# Design review: a minibinder for human lipoyl synthase

The starting design is a 90-residue minibinder that rests two helices against the radical SAM core domain of human mitochondrial lipoyl synthase. All structures and binding effects here are computed, not measured.

Target sequence: EYATATATIMLMGDTCTRGCRFCSVKTARNPPPLDASEPYNTAKAIAEWGLDYVVLTSVDRDDMPDGGAEHIAKTVSYLKERNPKILVECLTPDFRGDLKAIEKVALSGLDVYAHNVETVPELQSKVRDPRANFDQSLRVLKHAKKVQPDVISKTSIMLGLGENDEQVYATMKALREADVDCLTLGQYMQPTRRHLKVEEYITPEKFKYWEKVGNELGFH

Starting design: MIIETKNAIIEIDEETKRLVKVYNKDGKLFVDLERGISTVFTSKEAKELQEAILDAWDLVEKYGLDKMSHFKLVMIIRFLIYGSNDIFLV

Predicted structure:
């Protein structure tokens, strides 16, 4: 369907150690152990599919000493070994701010280091798990870029959670001050009735406005 | 199997227990989960898709469907609505 063949692959199972109020992923304190063969098997499958761009995403694994960083890094390394030209984006957890974990992923050979801030600073405690916060997420992105300057740093924000325009703009500026290269804006959609309500449905015109603002601030 | 709910028309693959396609009530807006494509929509149409998401979740619970297909539905709608909603993905 696409001119560029792309896929998103979830690593480290379907169970997250966190319970964010926007996310319907299953939560448990002691998820099943990781599959040690997953990095190899995933890289093999992706090579067989002939993909040009892959996004590796993961749940939070706070139960692990490195948060799953080695698992992710091995997957990237195997991917690049099989296809040096493949573009790899990793959508990473915050690793509880563990600089060694961030560094391992940043140096894995990936092209895009992604970590989502999800919302403006003012809404962090309402939207994200208590263990997550805006400043920690910025430090993750900033450190990845410090360790590997060639990597593209990327984050995303869901709109419609109750933020105002001033808050969004200030957030975009803070991201640029942390040298975040790419920002994705999406419309928050409520997964189940137990999750946060949609406070506002953002118009296409407003998304185009933010695109213009983002270009002026230097996002790619 | 195709199920008409209060706010949506939802196609389910009975063998895999997955959501396959989700349409709004009048069938003009859709998300095709196998192909990862959807119609372009406005803010009013996003609200209609929100209602469809909730109806789809009701079916997931009622018939024990694959929760990851529902997760995929939500993610597609959040980020693939209009090409312009992906303003910084390139």
């Amino acid at each position: 369907e696409y001119a560029t063949a792309t896929a998103t692959i979830m690593l480290m199972g379907d169970t997250c150690t966190r319970g964010c109020r926007f996310c319907s992923v299953k939560t448990a304190r002691n998820p099943p152990p990781l599959d040690a063969s997953e990095p190899y098997n995933t890289a093999k499958a992706i090579a067989e599919w002939g993909l040009d761009y892959v996004v590796l995403t993961s749940v939070d694994r706070d139960d692990m000493p490195d948060g799953g960083a080695e698992h992710i890094a091995k997957t990237v390394s195997y991917l690049k070994e099989r296809n040096p030209k493949i573009l790899v984006e990793c959508l990473t957890p915050d690793f509880r701010g563990d600089l060694k974990a961030i560094e391992k992923v940043a140096l894995s050979g990936l092209d895009v280091y992604a970590h989502n801030v999800e919302t403006v600073p003012e809404l962090q405690s309402k939207v994200r798990d208590p263990r997550a916060n805006f400043d920690q997420s910025l430090r993750v992105l900033k450190h990845a870029k410090k360790v590997q300057p060639d990597v593209i740093s990327k984050t995303s924000i869901m709109l419609g959670l109750g933020e105002n325009d001033e808050q969004v703009y200030a957030t975009m500026k803070a991201l640029r001050e942390a040298d975040v290269d790419c920002l994705t804006l999406g419309q928050y959609m409520q997964p189940t009735r137990r999750h946060l309500k949609v406070e506002e449905y953002i118009t296409p015109e407003k998304f185009k406005y933010w695109e213009k603002v983002g270009n002026e601030l230097g996002f790619h | 199997m195709i199920i008409e709910t209060k706010n949506a028309i939802i196609e389910i693959d009975e063998e895999t227990k997955r959501l396959v396609k989700v349409y709004n009530k009048d069938g003009k807006l859709f998300v095709d989960l196998e192909r990862g494509i959807s119609t372009v929509f406005t803010s009013k149409e996003a609200k209609e898709l929100q209602e469809a998401i909730l109806d789809a979740w009701d079916l997931v619970e009622k018939y024990g469907l694959d929760k990851m297909s529902h997760f995929k539905l939500v993610m597609i709608i959040r980020f693939l609505i209009y090409g312009s909603n992906d303003i910084f993905l390139v």

The binder's first helix follows the target's loop residues from Met189 to Thr203. Binder Gln50 hydrogen-bonds to the backbone of target Gln190, and binder Asp58 forms a salt bridge with target Arg193. From the second helix, Arg78 hydrogen-bonds to the target backbone at Phe22, Gln187 and Met189, while Phe79 lies against the target strand from Thr184 to Gly186.

## 1. Lys47 to Val, Ser84 to Val

Changing binder Lys47 and Ser84 to Val probably hurts predicted binding, so the start remains the running best. Lys47 lies against target Tyr201, whereas Val47 meets target Asn41 in a different pose. Position 84 has no stable contact either way. Valine may be too short to cover the tyrosine ring, though neither edit is tested alone.

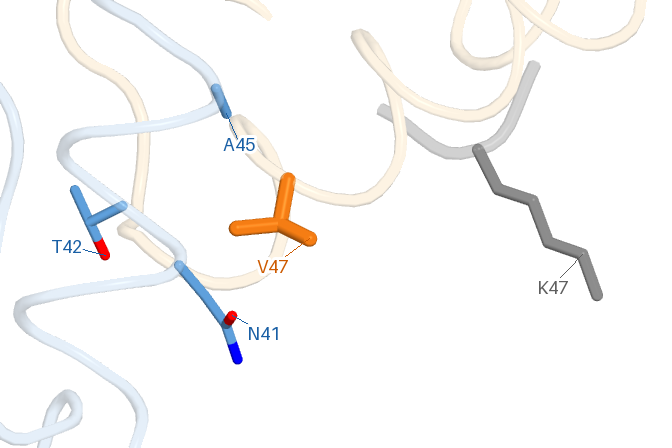
Lys47 to Val near target Asn41, Thr42 and Ala45, with the old binder overlaid on the new pose (old side chain gray, new orange, target blue). Dashes in these pictures mark polar contacts in a single prediction; the discussion ignores those that don't recur across predictions.

## 2. Ser43 to Val, Trp57 to Leu

Against the running best, Ser43 to Val with Trp57 to Leu is computed to be far worse, and is dropped. Beforehand, Ser43 touches target Thr203 and Trp57 covers target Thr192; afterward, the binder cannot be placed reliably. Losing the broad indole surface is a plausible cause, but this design cannot separate the edits.

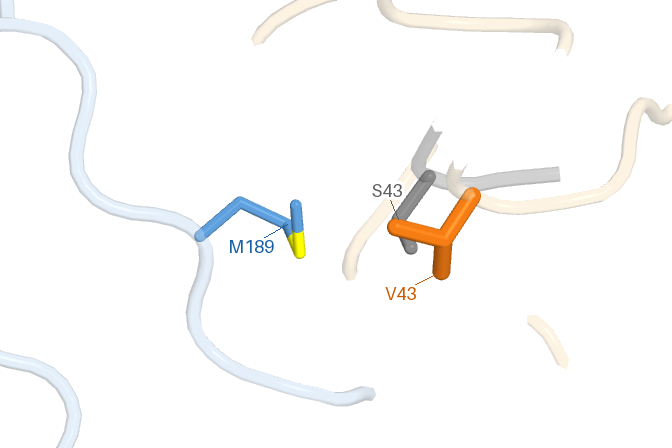
Ser43 to Val near target Met189, with the old binder overlaid on the new pose.

## 3. His70 to Thr, Val74 to Trp

For His70 to Thr with Val74 to Trp, the predicted consequence is a large loss in binding, and neither is kept. Both original residues sit against target Pro191, and the variant has no dependable pose. Tryptophan may crowd the proline, threonine may cover it less well, or both.

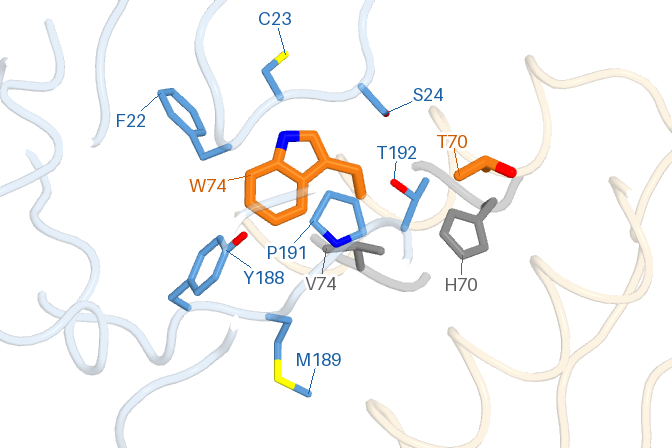
Val74 to Trp and His70 to Thr, with target residues including Phe22, Tyr188 and Pro191.

## 4. Asp55 to Trp, Trp57 to Leu

Once Asp55 to Trp and Trp57 to Leu are introduced, the modelled interaction weakens sharply, and the running best stands. Asp55 has no lasting target contact to lose, while Trp57 covers target Thr192. The pose again becomes uncertain. Two large losses sharing Leu57 cast suspicion on it without isolating it.

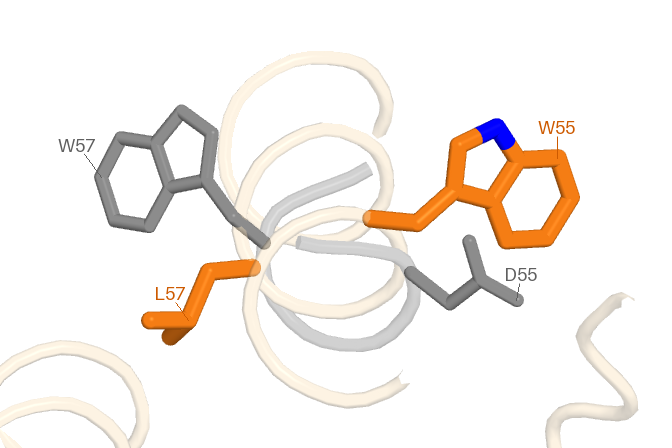
Trp57 to Leu and Asp55 to Trp, with the old binder overlaid on the new pose and no target residue close enough to draw.

## 5. Lys47 to Glu

The Lys47 to Glu edit is predicted to be about neutral, and is not carried forward. Glutamate still leans on target Tyr201, suggesting that the side chain's methylene stretch matters more than its charge. Added contacts, from binder Phe79 to target Ser156 and binder Tyr82 to target Ile202, bring no clear benefit.

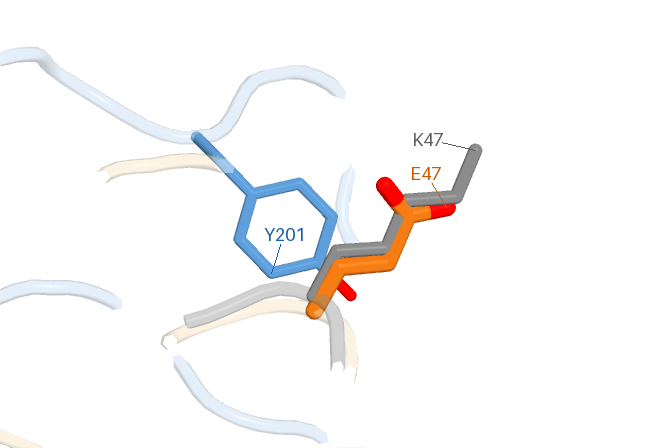
Lys47 to Glu beside target Tyr201.

## 6. Ala46 to Glu, Phe79 to Gln

Compared with the running best, Ala46 to Glu with Phe79 to Gln is predicted to bind far worse, and is set aside. Ala46 originally sits against target Tyr201, and Phe79 against target Thr184, Leu185 and Gly186. No trustworthy pose remains. Both edits put polar groups at packing sites, where shedding water could be costly.

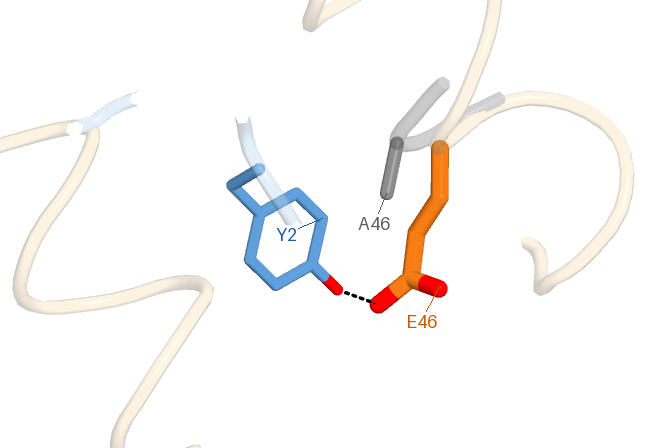
Ala46 to Glu near target Tyr2, with the old binder overlaid on the new pose.

## 7. Tyr82 to Pro, Ser84 to His

Tyr82 to Pro with Ser84 to His brings a predicted gain in complex formation, and becomes the running best. Neither original loop residue engages the target consistently. Pro82 now grazes target Leu185, Gly186 and Phe207, while His84 has no regular partner here. Such light contact explains little; proline may help by restricting the loop's motion.

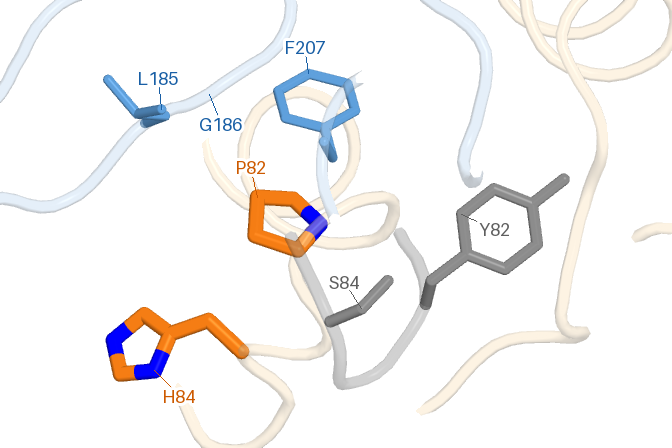
Tyr82 to Pro and Ser84 to His near target Leu185, Gly186 and Phe207, with the old binder overlaid on the new pose.

## 8. Ile53 to Met, Asp86 to Ser

With Ile53 to Met and Asp86 to Ser in place, the predicted interaction weakens, and both are discarded. Ile53 spans target Met189 and Pro191, but methionine keeps only Met189. Position 86 trades a backbone hydrogen bond with target Thr6 for contact with target Tyr2. Other contacts rearrange, with binder Gln50 leaving target Tyr201 and binder Ser43 bonding to target Ile202. Poorer coverage of Pro191 or the lost Thr6 bond could be responsible.

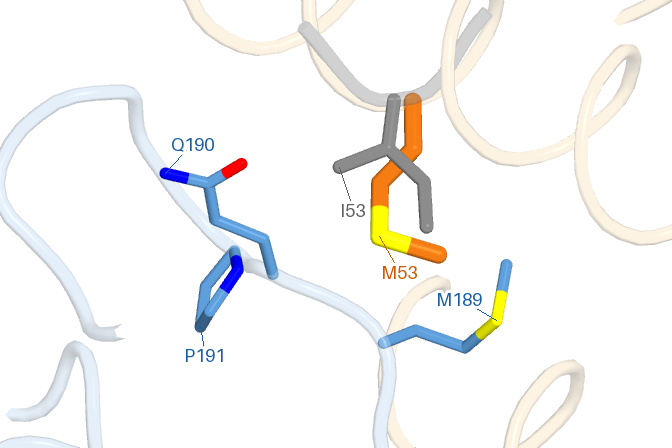
Ile53 to Met beside target Met189, Gln190 and Pro191.

## 9. Ile77 to Ala

The Ile77 to Ala edit helps predicted binding, and joins the running best. Isoleucine presses on target Met189; alanine only brushes it, and binder Leu49 now reaches that methionine. The smaller residue probably gives Met189 room to settle between the binder's helices.

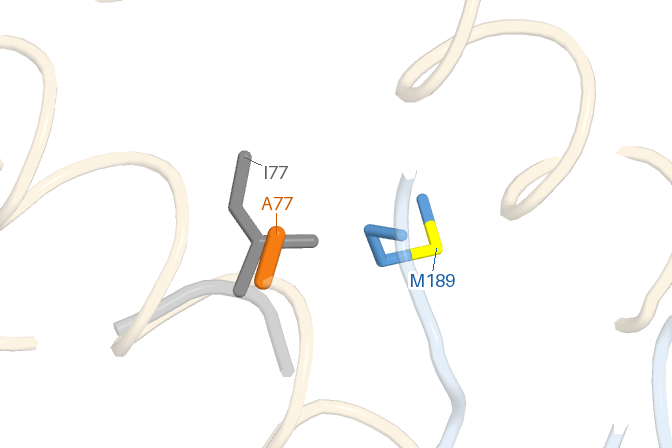
Ile77 to Ala beside target Met189.

## 10. Thr42 to Ile, Ile81 to Trp

Relative to the running best, Thr42 to Ile with Ile81 to Trp is computed to be far worse, and is not retained. Binder Thr42 skims target Pro204 and Ile81 rests on target Phe207, but the edited binder finds no convincing placement. Tryptophan may be too bulky beside Phe207, although Ile42 could also contribute.

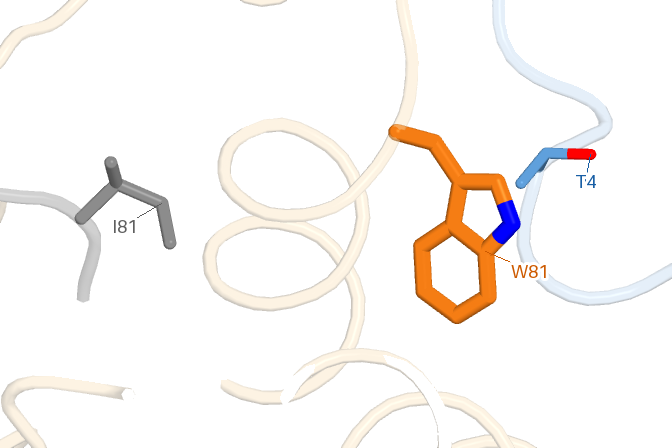
Ile81 to Trp near target Thr4, with the old binder overlaid on the new pose.

## 11. Ser43 to Val, Val90 to Gln

The expected consequence of Ser43 to Val with Val90 to Gln is a gain in binding, and both enter the running best. Valine packs against target Tyr201 and Thr203, which Ser43 only grazes in the preceding best, and binder Phe79 picks up target Leu185. Position 90 has no persistent contact before or after. Added nonpolar surface at 43 is the likelier explanation, though not an isolated one. This also points further toward Leu57 as the problem in design 2.

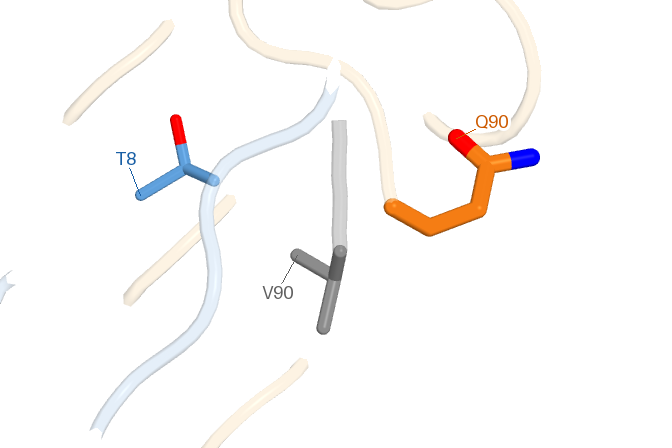
Val90 to Gln near target Thr8.

## 12. Ile2 to Lys, Phe41 to Glu

Once Ile2 to Lys and Phe41 to Glu are introduced, predicted binding is essentially unaltered, and the running best stands. Binder position 2 stays off the interface, and either residue at 41 just brushes target Pro204. Binder Arg35 gains target Tyr2 and binder Met68 gains target Asp14, perhaps offsetting Phe79's lost contacts with target Thr184 to Gly186.

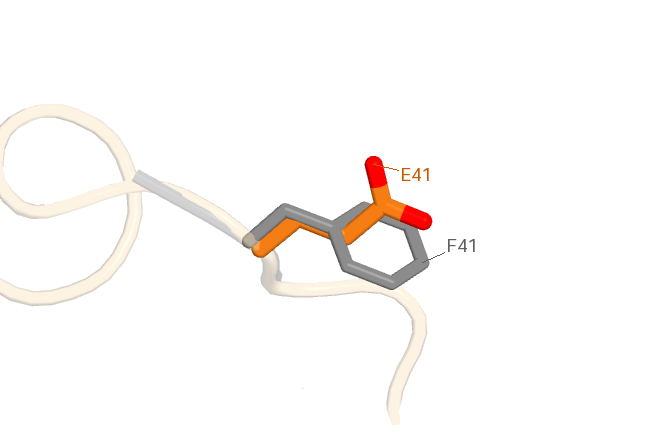
Phe41 to Glu, with no target residue close enough to draw.

## 13. Phe41 to Glu, Lys47 to Glu

Changing Phe41 and Lys47 to Glu is roughly neutral for modelled binding, and neither edit is kept. The light touch on target Pro204 and the packing on target Tyr201 both survive, again suggesting tolerance of negative charge. New contacts elsewhere, including a salt bridge from binder Glu61 to target Arg194, yield no evident advantage.

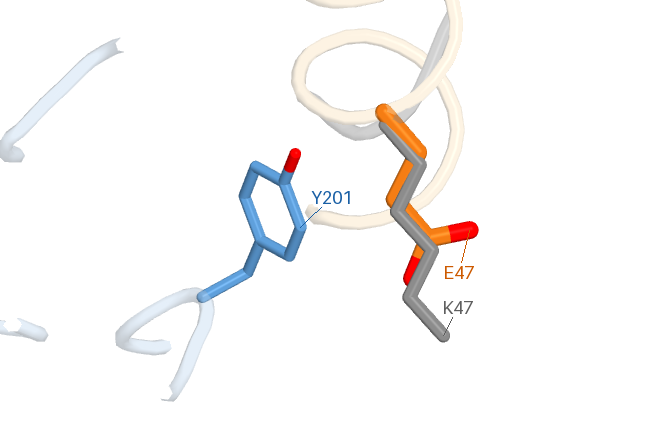
Lys47 to Glu next to target Tyr201.

## 14. Gln50 to Trp, Arg78 to Thr

Against the running best, Gln50 to Trp with Arg78 to Thr is predicted to bind far worse, and is dropped. Both original residues hydrogen-bond to the target backbone and pack around target Met189; without them, the pose is unresolved. Threonine lacks arginine's reach, and tryptophan cannot mimic glutamine's amide, so either edit could remove an anchor.

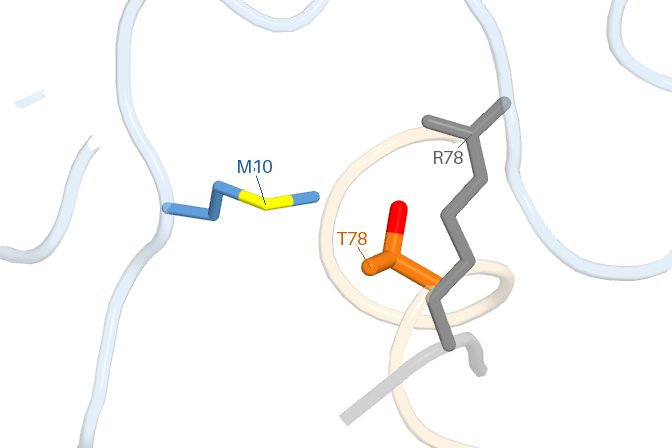
Arg78 to Thr near target Met10, with the old binder overlaid on the new pose.

## 15. Lys47 to Glu, Ile81 to Gly

Lys47 to Glu with Ile81 to Gly makes no appreciable predicted difference, leaving the running best unchanged. Glu47 holds on to target Tyr201, while glycine gives up Ile81's by now marginal contact, with target Gln187. The pose shifts, and binder Asn85 hydrogen-bonds to the target backbone at Leu185 and Phe207. A more flexible loop may allow this alternative fit.

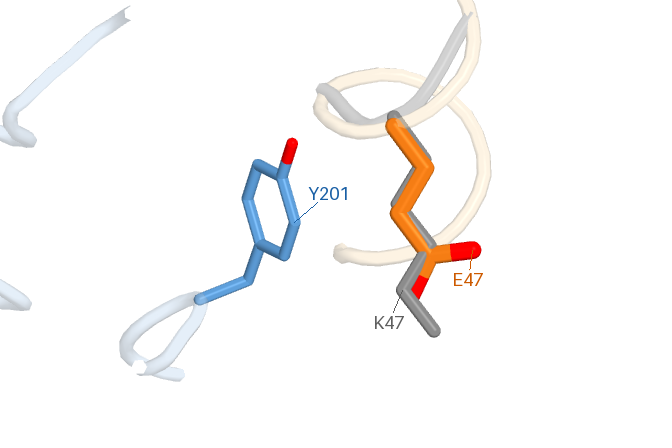
Lys47 to Glu alongside target Tyr201.

## 16. Ala46 to Leu, Phe88 to Tyr

After Ala46 to Leu and Phe88 to Tyr, the computed interaction stays about as strong, and neither is adopted. Leu46 keeps the contact with target Tyr201. Phe88 skims target Thr8, whereas Tyr88 lies on target Thr6 and Ala7. In a shifted pose, binder Leu80 gains target Gln187 and Phe207 while Phe79 loses target Leu185, so the interface seems to adjust without net benefit.

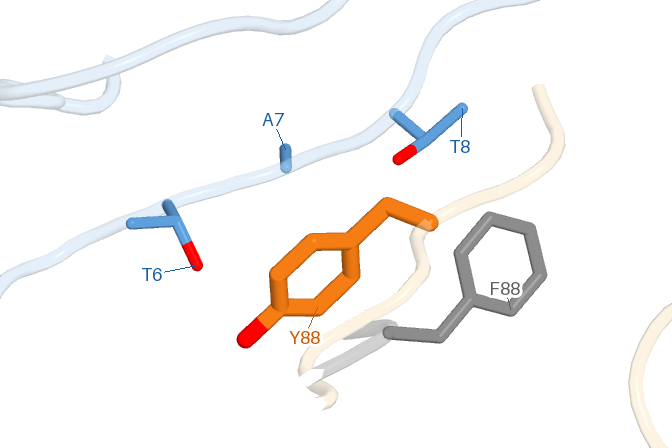
Phe88 to Tyr near target Thr6, Ala7 and Thr8, with the old binder overlaid on the new pose.

## The overall best design

Design 11 is the overall best, and is predicted to bind far better than the start. It carries Ser43 to Val, Ile77 to Ala, Tyr82 to Pro, Ser84 to His and Val90 to Gln. Its interface is modelled with confidence, and in it binder His84 hydrogen-bonds to the backbone of target Leu185.

Final sequence: MIIETKNAIIEIDEETKRLVKVYNKDGKLFVDLERGISTVFTVKEAKELQEAILDAWDLVEKYGLDKMSHFKLVMIARFLIPGHNDIFLQ

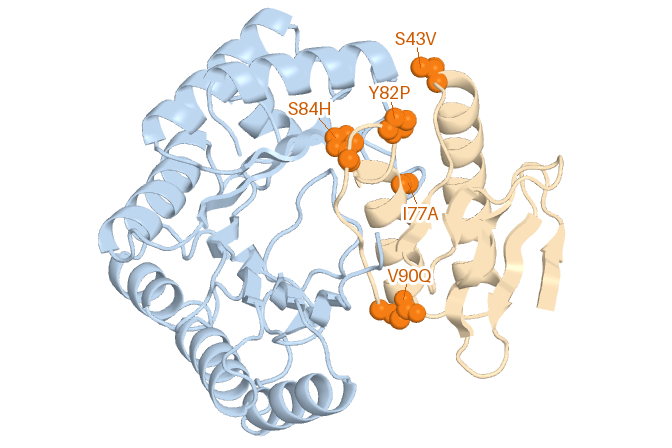
The final complex, with the target pale blue, the binder pale orange and side chains that differ from the start as orange spheres.

## What this target wants

The predictions favor a binder that surrounds the target loop from Met189 to Arg193. On the binder, that means Gln50 and Arg78 for backbone hydrogen bonds, Ile53, His70 and Val74 fitted around target Pro191, a large aromatic at 57 over target Thr192, and Asp58 facing target Arg193. Most of this rests on paired edits, and Asp58 is never varied.

The clearest preference is for a small residue at binder position 77, beside target Met189. The predictions also favor the pairs that supply Val43 near target Tyr201 and Thr203, and Pro82 and His84 near target Leu185. Binder positions 46 and 79 appear best kept nonpolar, while 47 accepts a long side chain of either charge.

They argue against tryptophan at binder positions 50, 74 or 81 and against shortening Trp57 or Arg78. Extra peripheral contacts alone are no reason to expect tighter binding.